Designing a nanobody against a YjbQ family protein

A tryptophan in a surface loop marks the site studied here on the target, a YjbQ family protein. Around it lie small polar and hydrophobic residues, arginines and acidic side chains. The binder is a nanobody, with recognition loops CDR1, CDR2 and CDR3. Nothing here is measured: structures and binding outcomes are all predictions.

Target: MSRVGYGRSRRRRRSGSGYNTRVQETLRVRTRKKYEVLDLTREVAAVVGRARVGEGLCTVFVRHATAAIVINENADAGVRADIVAALDKLFPEGVWEHDRVDDNGAAHLKAAFLGPSESVPVRDGRLALGTWQGIALVECDGPREREVLVDVRA

Starting nanobody: QVQLQESGGGLVQAGGSLRLSCAASGRTLDTYVMGWFRQAPGKEREFVAAIKWRNGSTKYVDSVKGRFTISRDNSKNTVYLEMNSLKPEDTAVYYCGARDRSVGYPLYPEFVDYWGQGTQVTVSS

The two are predicted to dock like this:
Amino acid sequence: MSRVGYGRSRRRRRSGSGYNTRVQETLRVRTRKKYEVLDLTREVAAVVGRARVGEGLCTVFVRHATAAIVINENADAGVRADIVAALDKLFPEGVWEHDRVDDNGAAHLKAAFLGPSESVPVRDGRLALGTWQGIALVECDGPREREVLVDVRA
Amino acid sequence: QVQLQESGGGLVQAGGSLRLSCAASGRTLDTYVMGWFRQAPGKEREFVAAIKWRNGSTKYVDSVKGRFTISRDNSKNTVYLEMNSLKPEDTAVYYCGARDRSVGYPLYPEFVDYWGQGTQVTVSS
């Protein structure tokens, strides 16, 4: 089972009115499969809670070229499986120019098309996600340790 | 404030059925997501099922899909959990939970705003 490890780098700035303007934390996420969708909603929500930002924006950014951030119905095993299956259909292994370098051309395309980041409004000190939305890391070239930056701004 | 009271727990043989009820009071539920969670001895409280009050949409943990059904009765301000084909591993204290304003991800205990006191379900083999 993949695990989210917690490694922290914290950066805080004060505005002239005493409000926090920015909090950044890094999540260290250990993935265990070549492809997987890992729910990070709980970890990101904890960062937002500690930031004490009532209204603002939370950006989640994976600092790697072969992993991505999505917001979807991550708790549904079917949605997680469908994401992986669809990416495999769109970006088959073994047919890309980058395969000559690292044999992972499909991983780069999957990550590029999904994107490395998502932003979620913060409202009443909480992530303003819809009822079934969660924030997920999509591993496209695991297993690996991935760094996910959580940036919360008023 | 929302106040929640569970009932319907008890002892049942494997393969049997129970119906849990959660009566809510204090506020209208139209913006709420209502859910059932359970906690087995020595384990963390885990999500079982949820229902969005406004439109009746539901979510289940994989281990109970096809066996458990969550439903609501607007007139009684009550959420139900029909539990069929019960297994010994379903043994736990079952908790009703409520989250206001369908904001965020209601499948984790720390996102729940209001809890009931729990009702014991014991499934003997």
């Amino acid at each position: 089972m993949s695990r989210v490890g917690y490694g922290r780098s914290r950066r805080r700035r004060r505005s002239g009115s005493g409000y926090n303007t920015r909090v950044q934390e890094t999540l260290r996420v250990r993935t265990r499969k070549k492809y997987e969708v890992l729910d990070l909603t709980r970890e990101v929500a904890a960062v937002v809670g500690r930031a004490r930002v009532g209204e603002g924006l939370c950006t989640v950014f994976v600092r790697h070229a072969t992993a991505a951030i999505v917001i979807n119905e991550n708790a549904d095993a079917g949605v997680r499986a469908d994401i992986v299956a669809a990416l495999d259909k769109l970006f088959p292994e073994g047919v890309w120019e980058h395969d000559r370098v690292d044999d992972n051309g499909a991983a780069h395309l999957k990550a590029a098309f999904l994107g490395p980041s998502e932003s979620v409004p913060v409202r009443d000190g909480r992530l303003a996600l819809g009822t079934w939305q969660g924030i997920a890391l999509v591993e496209c070239d695991g297993p690996r340790e991935r760094e996910v930056l959580v940036d919360v701004r008023a | 404030q929302v106040q929640l009271q569970e009932s319907g727990g008890g002892l049942v043989q494997a393969g049997g059925s129970l119906r849990l009820s959660c009566a809510a009071s204090g506020r209208t539920l139209d913006t709420y997501v209502m859910g059932w969670f359970r906690q087995a001895p020595g384990k963390e409280r885990e999500f079982v099922a949820a229902i969005k009050w406004r439109n009746g949409s539901t979510k289940y943990v994989d281990s109970v899909k096809g066996r458990f059904t969550i439903s609501r009765d607007n007139s009684k301000n009550t959420v139900y959990l029909e539990m069929n084909s019960l297994k010994p591993e379903d043994t736990a204290v079952y908790y009703c939970g409520a989250r206001d304003r369908s904001v965020g991800y209601p499948l984790y205990p720390e996102f729940v705003d209001y809890w009931g006191q729990g009702t014991q379900v014991t499934v003997s083999s």

Numbering runs sequentially along each chain and follows no antibody scheme. Each design is made from and compared with the baseline, the best design so far.

Design 1 puts arginine in place of the binder's Lys59 (CDR2) and proline in place of its Val103 (CDR3). Lys59 packs against target Glu73 and Trp132, forming a salt bridge with the glutamate, while Val103 rests on target Ala128. Is this pair predicted to improve or spoil binding?

Result: It is predicted to improve it, and both mutations enter the baseline. Arg59 keeps the lysine's contacts, and Pro103 lies against target Arg126. This comparison cannot divide the credit between them.

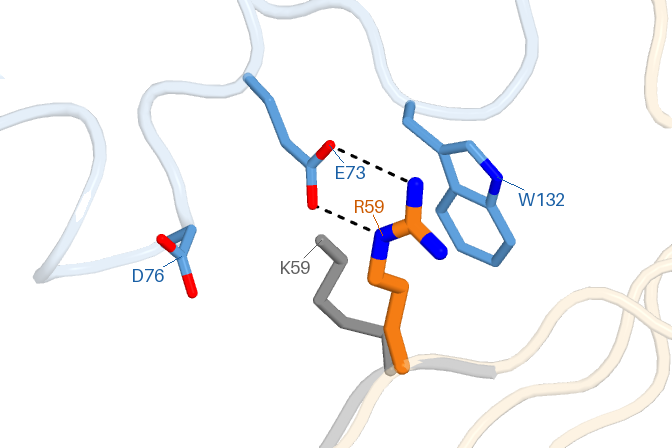
Arginine in place of Lys59 near target Glu73, Asp76 and Trp132, with the old side chain gray, the new one orange and target residues blue. In every panel, a dashed line is a polar contact in that particular model; the discussion ignores those that don't recur across predictions.

Design 2 has tryptophan in place of the binder's Asp113, a CDR3 residue that forms a salt bridge with target Arg126. Would you label the predicted change in binding a gain, a loss or neutral?

Result: A large predicted loss. No reliable bound arrangement emerges. Tryptophan removes the charge that complements Arg126 and adds considerable bulk, and either could be responsible.

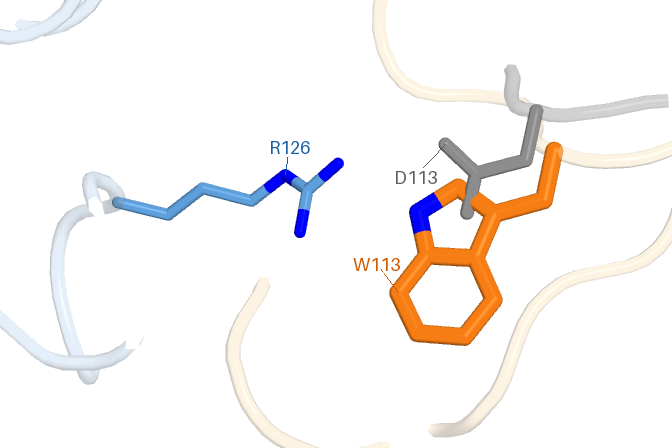
Tryptophan in place of Asp113, with target Arg126.

Say design 3 restores lysine in place of the binder's Arg59, which contacts target Glu73 and Trp132. Is the forecast a gain, a loss or no real change?

Result: A predicted loss, with the binder's placement now uncertain. With Pro103 present, positive charge alone seems insufficient. Arginine's broad, flat guanidinium group may be better at pairing with glutamate while lying against tryptophan.

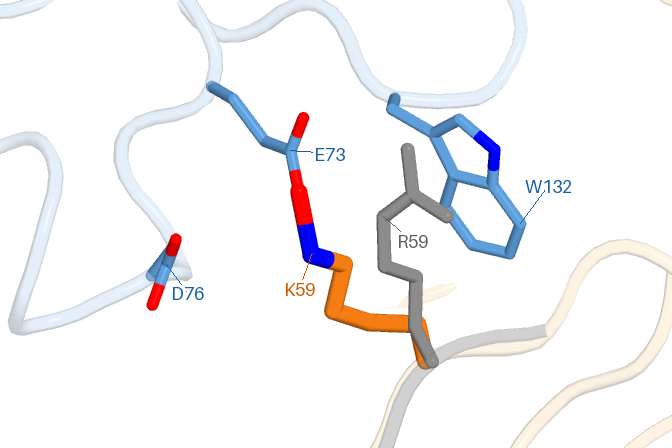
Lysine in place of Arg59, with target Glu73, Asp76 and Trp132.

Suppose design 4 carries serine in place of Gly104 and aspartate in place of Phe111, both in the binder's CDR3. Gly104 grazes the target loop around Leu129, and Phe111 packs on the helix bearing Thr41, Arg42 and Ala45. Would we expect a poorer binder?

Result: Yes, a far poorer one is predicted, with no dependable pose. Serine may crowd the loop, and aspartate gives up a hydrophobic ring against the helix. Either or both could explain it.

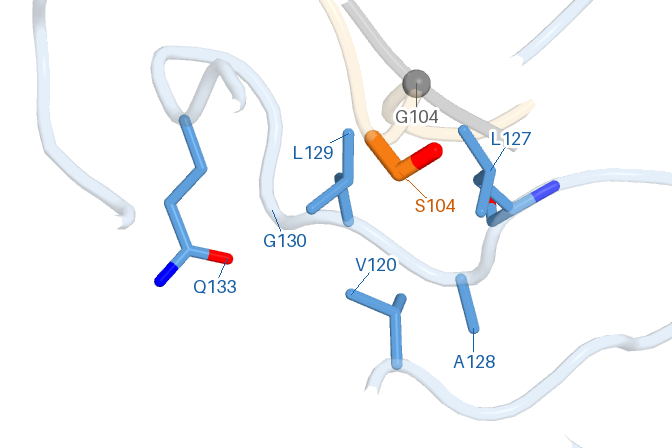
Serine in place of Gly104, laid onto the baseline's pose near target Leu127, Ala128, Leu129 and Gly130.

Design 5 puts phenylalanine in place of the binder's Pro103, which leans on target Arg126. Does this tend to improve or spoil modelled binding?

Result: It improves modelled binding greatly, and Phe103 joins the baseline. The ring packs against both Arg123 and Arg126 of the target. Elsewhere, the binder's Arg101 gains a backbone hydrogen bond to Thr131 and its Glu110 packs on Arg42, while its Tyr105 and Leu107 stop packing on Ala75. The likely advantage is a broad aromatic face, which suits arginine's long chain and flat, charged tip.

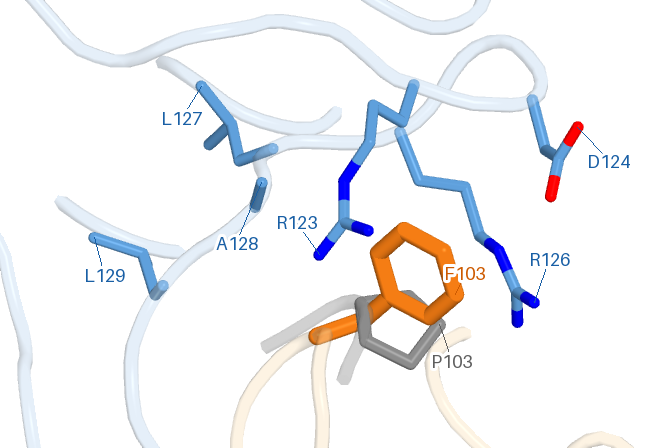
Phenylalanine in place of Pro103, with target Arg123, Arg126 and Ala128.

Design 6 has valine in place of the binder's Ser57, a CDR2 residue brushing target Trp132, and aspartate in place of its Phe103, which packs on the two arginines. Is the predicted label gain, loss or neutral?

Result: A large predicted loss, and no convincing complex forms. Aspartate might look like a natural partner for arginines, but this patch may need a packing surface more than an opposite charge. Valine could also contribute.

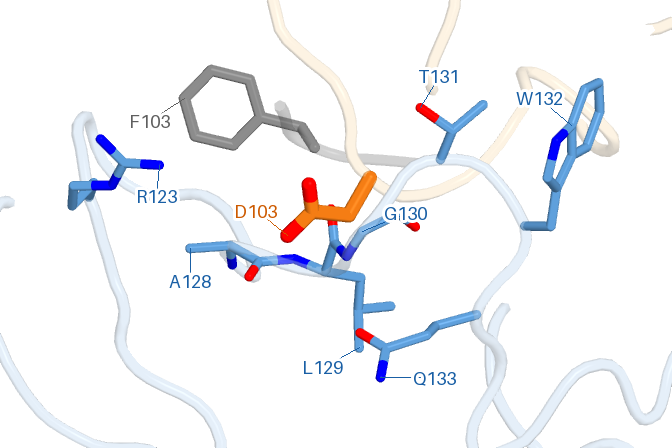
Aspartate in place of Phe103, laid onto the baseline's pose near target Arg123, Ala128 and Leu129.

Say design 7 introduces serine in place of Arg101 and glutamine in place of Tyr108, both in the binder's CDR3. Arg101 makes a backbone hydrogen bond to target Thr131; Tyr108 hydrogen-bonds to Asp39 and packs on Arg42. Should we expect a gain, a loss or no real change?

Result: A large predicted loss. Ser101 keeps the backbone bond, but Gln108 only skims Asp39 and Arg42. The binder's Lys52 gains a hydrogen bond to Thr131 and its Leu107 packs on Ala75, while its Asp62 comes near the like-charged target Asp76. The missing tyrosine is the likelier cause, though it is not isolated here.

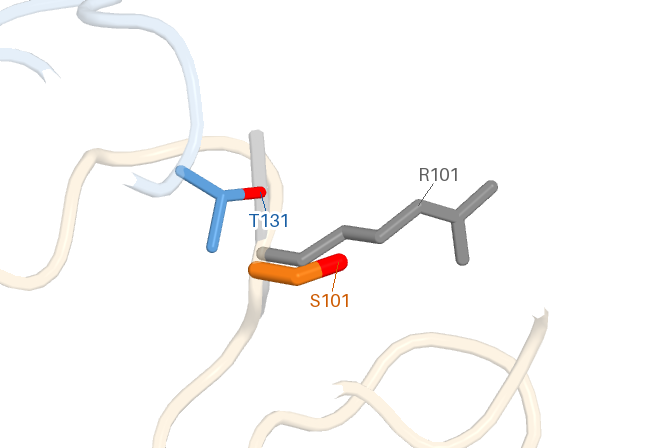
Serine in place of Arg101, with target Thr131.

Suppose design 8 has only aspartate in place of the binder's Tyr108, beside target Asp39 and Arg42. Would the predicted binding be poorer?

Result: Yes, predicted binding is far poorer, and the pose becomes unreliable. Aspartate could attract Arg42 but would probably repel Asp39. Like glutamine, it also lacks a ring to lay against the arginine.

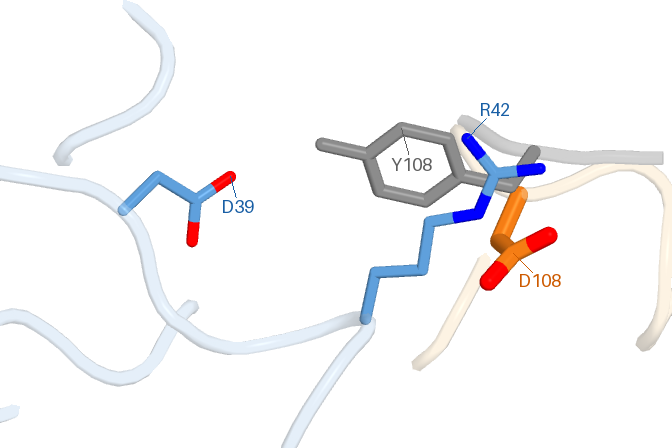
Aspartate in place of Tyr108, laid onto the baseline's pose beside target Asp39 and Arg42.

Design 9 puts asparagine in place of the binder's Ser102, a CDR3 residue in light contact with target Arg123, Leu127, Ala128 and Leu129. Is this expected to improve or spoil binding?

Result: It is expected to improve it, and Asn102 is carried forward. The new residue only brushes Leu127, Ala128 and Leu129, so its own contacts do not explain the gain. The binder's Ser57 now hydrogen-bonds to target Trp132, which suggests a small adjustment of the overall fit.

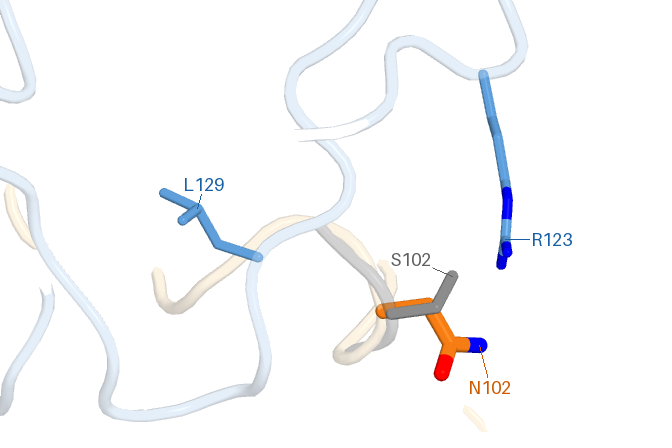
Asparagine in place of Ser102, with target Arg123 and Leu129.

Design 10 has isoleucine in place of the binder's Val33 (CDR1), which packs on target Thr131, and glycine in place of its Asp100 (CDR3), which grazes Arg126. Would you call the computed effect a gain, a loss or neutral?

Result: A computed loss. Ile33 still packs on Thr131 and the binder's Lys52 gains a hydrogen bond there, but Gly100 makes no lasting contact. The binder's Ala50 and Ser57 lose their contacts with Trp132, and Phe103 loses Ala128. Extra bulk at 33 or a looser loop at 100 may disturb the fit.

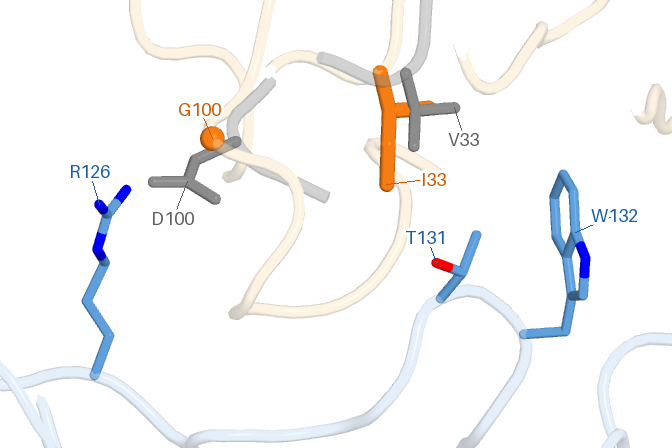
Isoleucine in place of Val33 and glycine in place of Asp100, with target Arg126, Thr131 and Trp132.

Say design 11 installs tyrosine in place of the binder's Leu107, a CDR3 residue just reaching target Asp39 and Ala75. Gain, loss or no real change in predicted binding?

Result: No real change is predicted, and the baseline keeps leucine. Tyr107 packs on Ala75 and Trp132, and the binder's Tyr105 trades its packing on Thr131 for contacts with Asp39 and Thr41. Arg101 loses its bond to Thr131, and Phe103 leaves Ala128. The gains and losses appear to cancel.

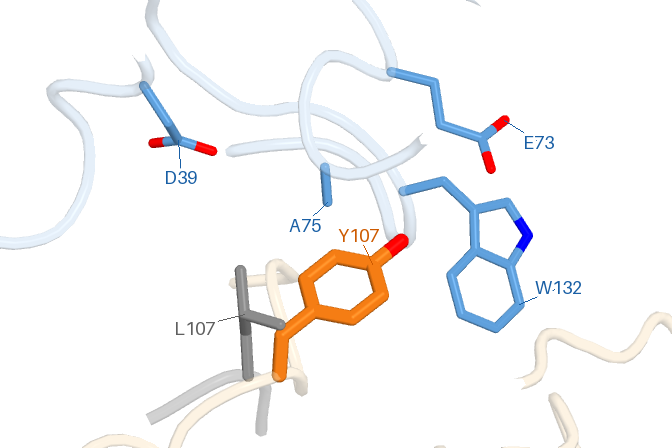
Tyrosine in place of Leu107, with target Asp39, Glu73, Ala75 and Trp132.

Suppose design 12 carries glycine in place of the binder's Asn102, which skirts target Leu127 through Leu129, and asparagine in place of its Asp113, the partner of Arg126. Would the model show a poorer binder?

Result: Yes, a much poorer one is predicted. Asn113 has no stable target contact, and Gly102 merely brushes Leu129. The binder's Arg101 and Tyr105 lose contacts with Thr131, and Phe103 with Ala128. Asparagine is close to aspartate in size, which points toward the lost charge, although glycine may also loosen CDR3.

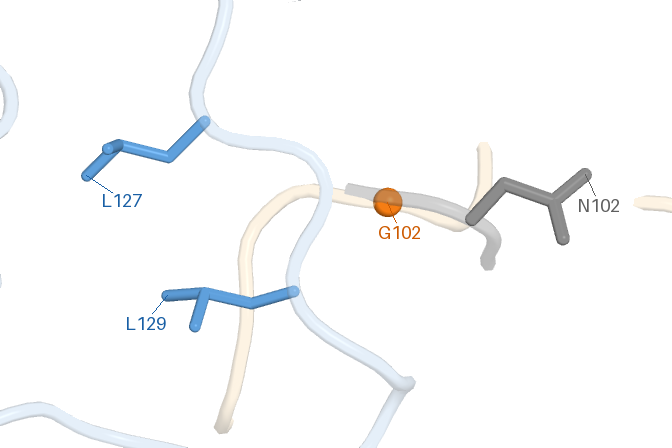
Glycine in place of Asn102, with target Leu127 and Leu129.

Design 13 combines tyrosine in place of the binder's Arg59, which meets target Glu73 and Trp132, with asparagine in place of its Asp113, opposite Arg126. Does the prediction have this improving or spoiling binding?

Result: It spoils predicted binding badly, leaving no trustworthy pose. Neither replacement can form the original salt bridge, a plausible cause, though their separate effects are unknown.

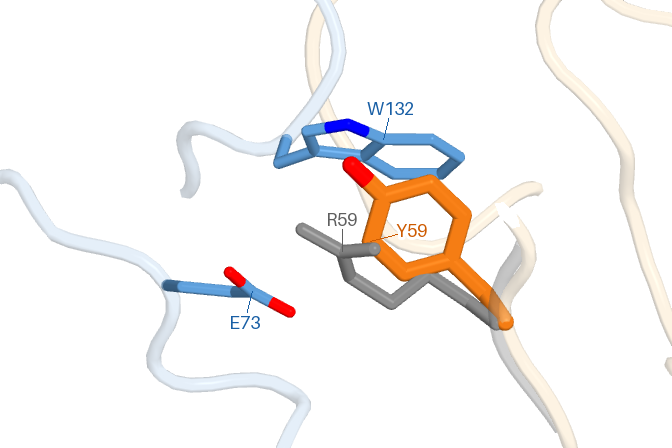
Tyrosine in place of Arg59, laid onto the baseline's pose beside target Glu73 and Trp132.

Design 14 has tyrosine in place of the binder's Val112, a CDR3 residue with no consistent target contact. Which label fits the predicted binding: gain, loss or neutral?

Result: A predicted loss. Tyr112 makes no steady contact either. The binder's Tyr105 shifts its packing from Thr131 to Ala75, Pro106 packs on Trp132, and Arg99 moves away from the like-charged Arg126. These mixed changes give no clear explanation, though the larger side chain may reshape CDR3.

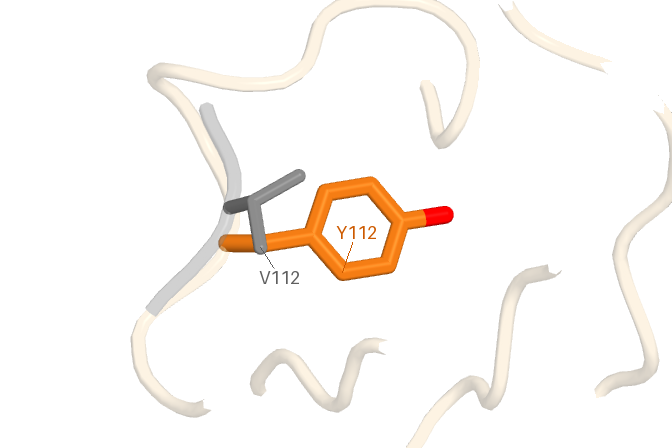
Tyrosine in place of Val112, with no target residue close enough to draw.

Say design 15 has serine in place of the binder's Thr31 (CDR1) and leucine in place of its Tyr105 (CDR3). Thr31 has no regular target contact, while Tyr105 packs on target Thr131 and Trp132 and shares a backbone hydrogen bond with Thr131. Is a gain, a loss or no real change expected?

Result: A predicted loss. Ser31 remains out of contact, and Leu105 packs on Thr41 instead of Thr131 and Trp132. The binder's Phe103 gains a backbone bond with Leu129, apparently without compensating. Losing the aromatic ring is the more plausible cause, but the mutations are not separated.

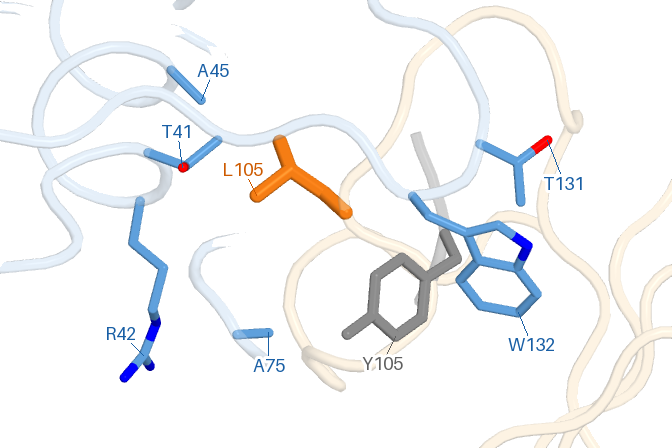
Leucine in place of Tyr105, with target Thr41, Thr131 and Trp132.

The best design overall is design 9, with arginine in place of Lys59, asparagine in place of Ser102 and phenylalanine in place of Val103. Its predicted binding is far better than that of the start, and its interface is modelled with confidence.

Final nanobody: QVQLQESGGGLVQAGGSLRLSCAASGRTLDTYVMGWFRQAPGKEREFVAAIKWRNGSTRYVDSVKGRFTISRDNSKNTVYLEMNSLKPEDTAVYYCGARDRNFGYPLYPEFVDYWGQGTQVTVSS

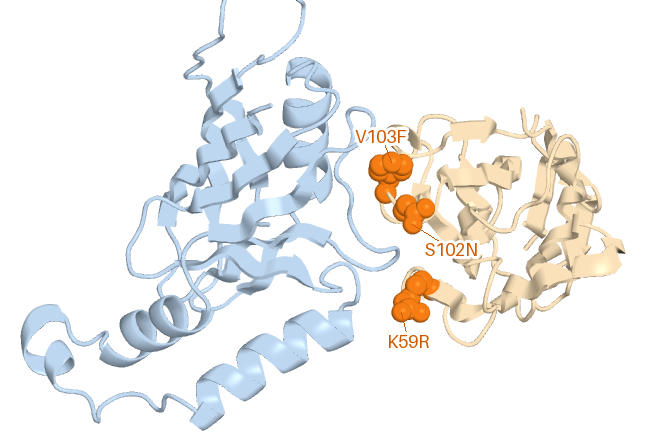
The final complex, with the target pale blue, the binder pale orange and side chains that differ from the start as orange spheres.

For this target, the predictions favor aromatic packing combined with well-placed charges. Single mutations support phenylalanine at binder position 103 against target Arg123 and Arg126, tyrosine at 108 against Arg42, arginine at 59 beside Glu73 and Trp132, and aspartate at 113 opposite Arg126. Asparagine is preferred to serine at 102, perhaps indirectly.

Paired mutations suggest, less firmly, keeping the binder's Gly104 and Tyr105, whose backbones bond to target Leu129 and Thr131, and Phe111 against Thr41 and Ala45. Salt bridges from binder Glu110 to Arg42 and binder Lys65 to Asp76 appear in the final model but are untested.

The predictions argue against neutralizing positions 59 and 113, trading interface rings for small acidic or polar side chains even beside an arginine, and adding bulk at 112.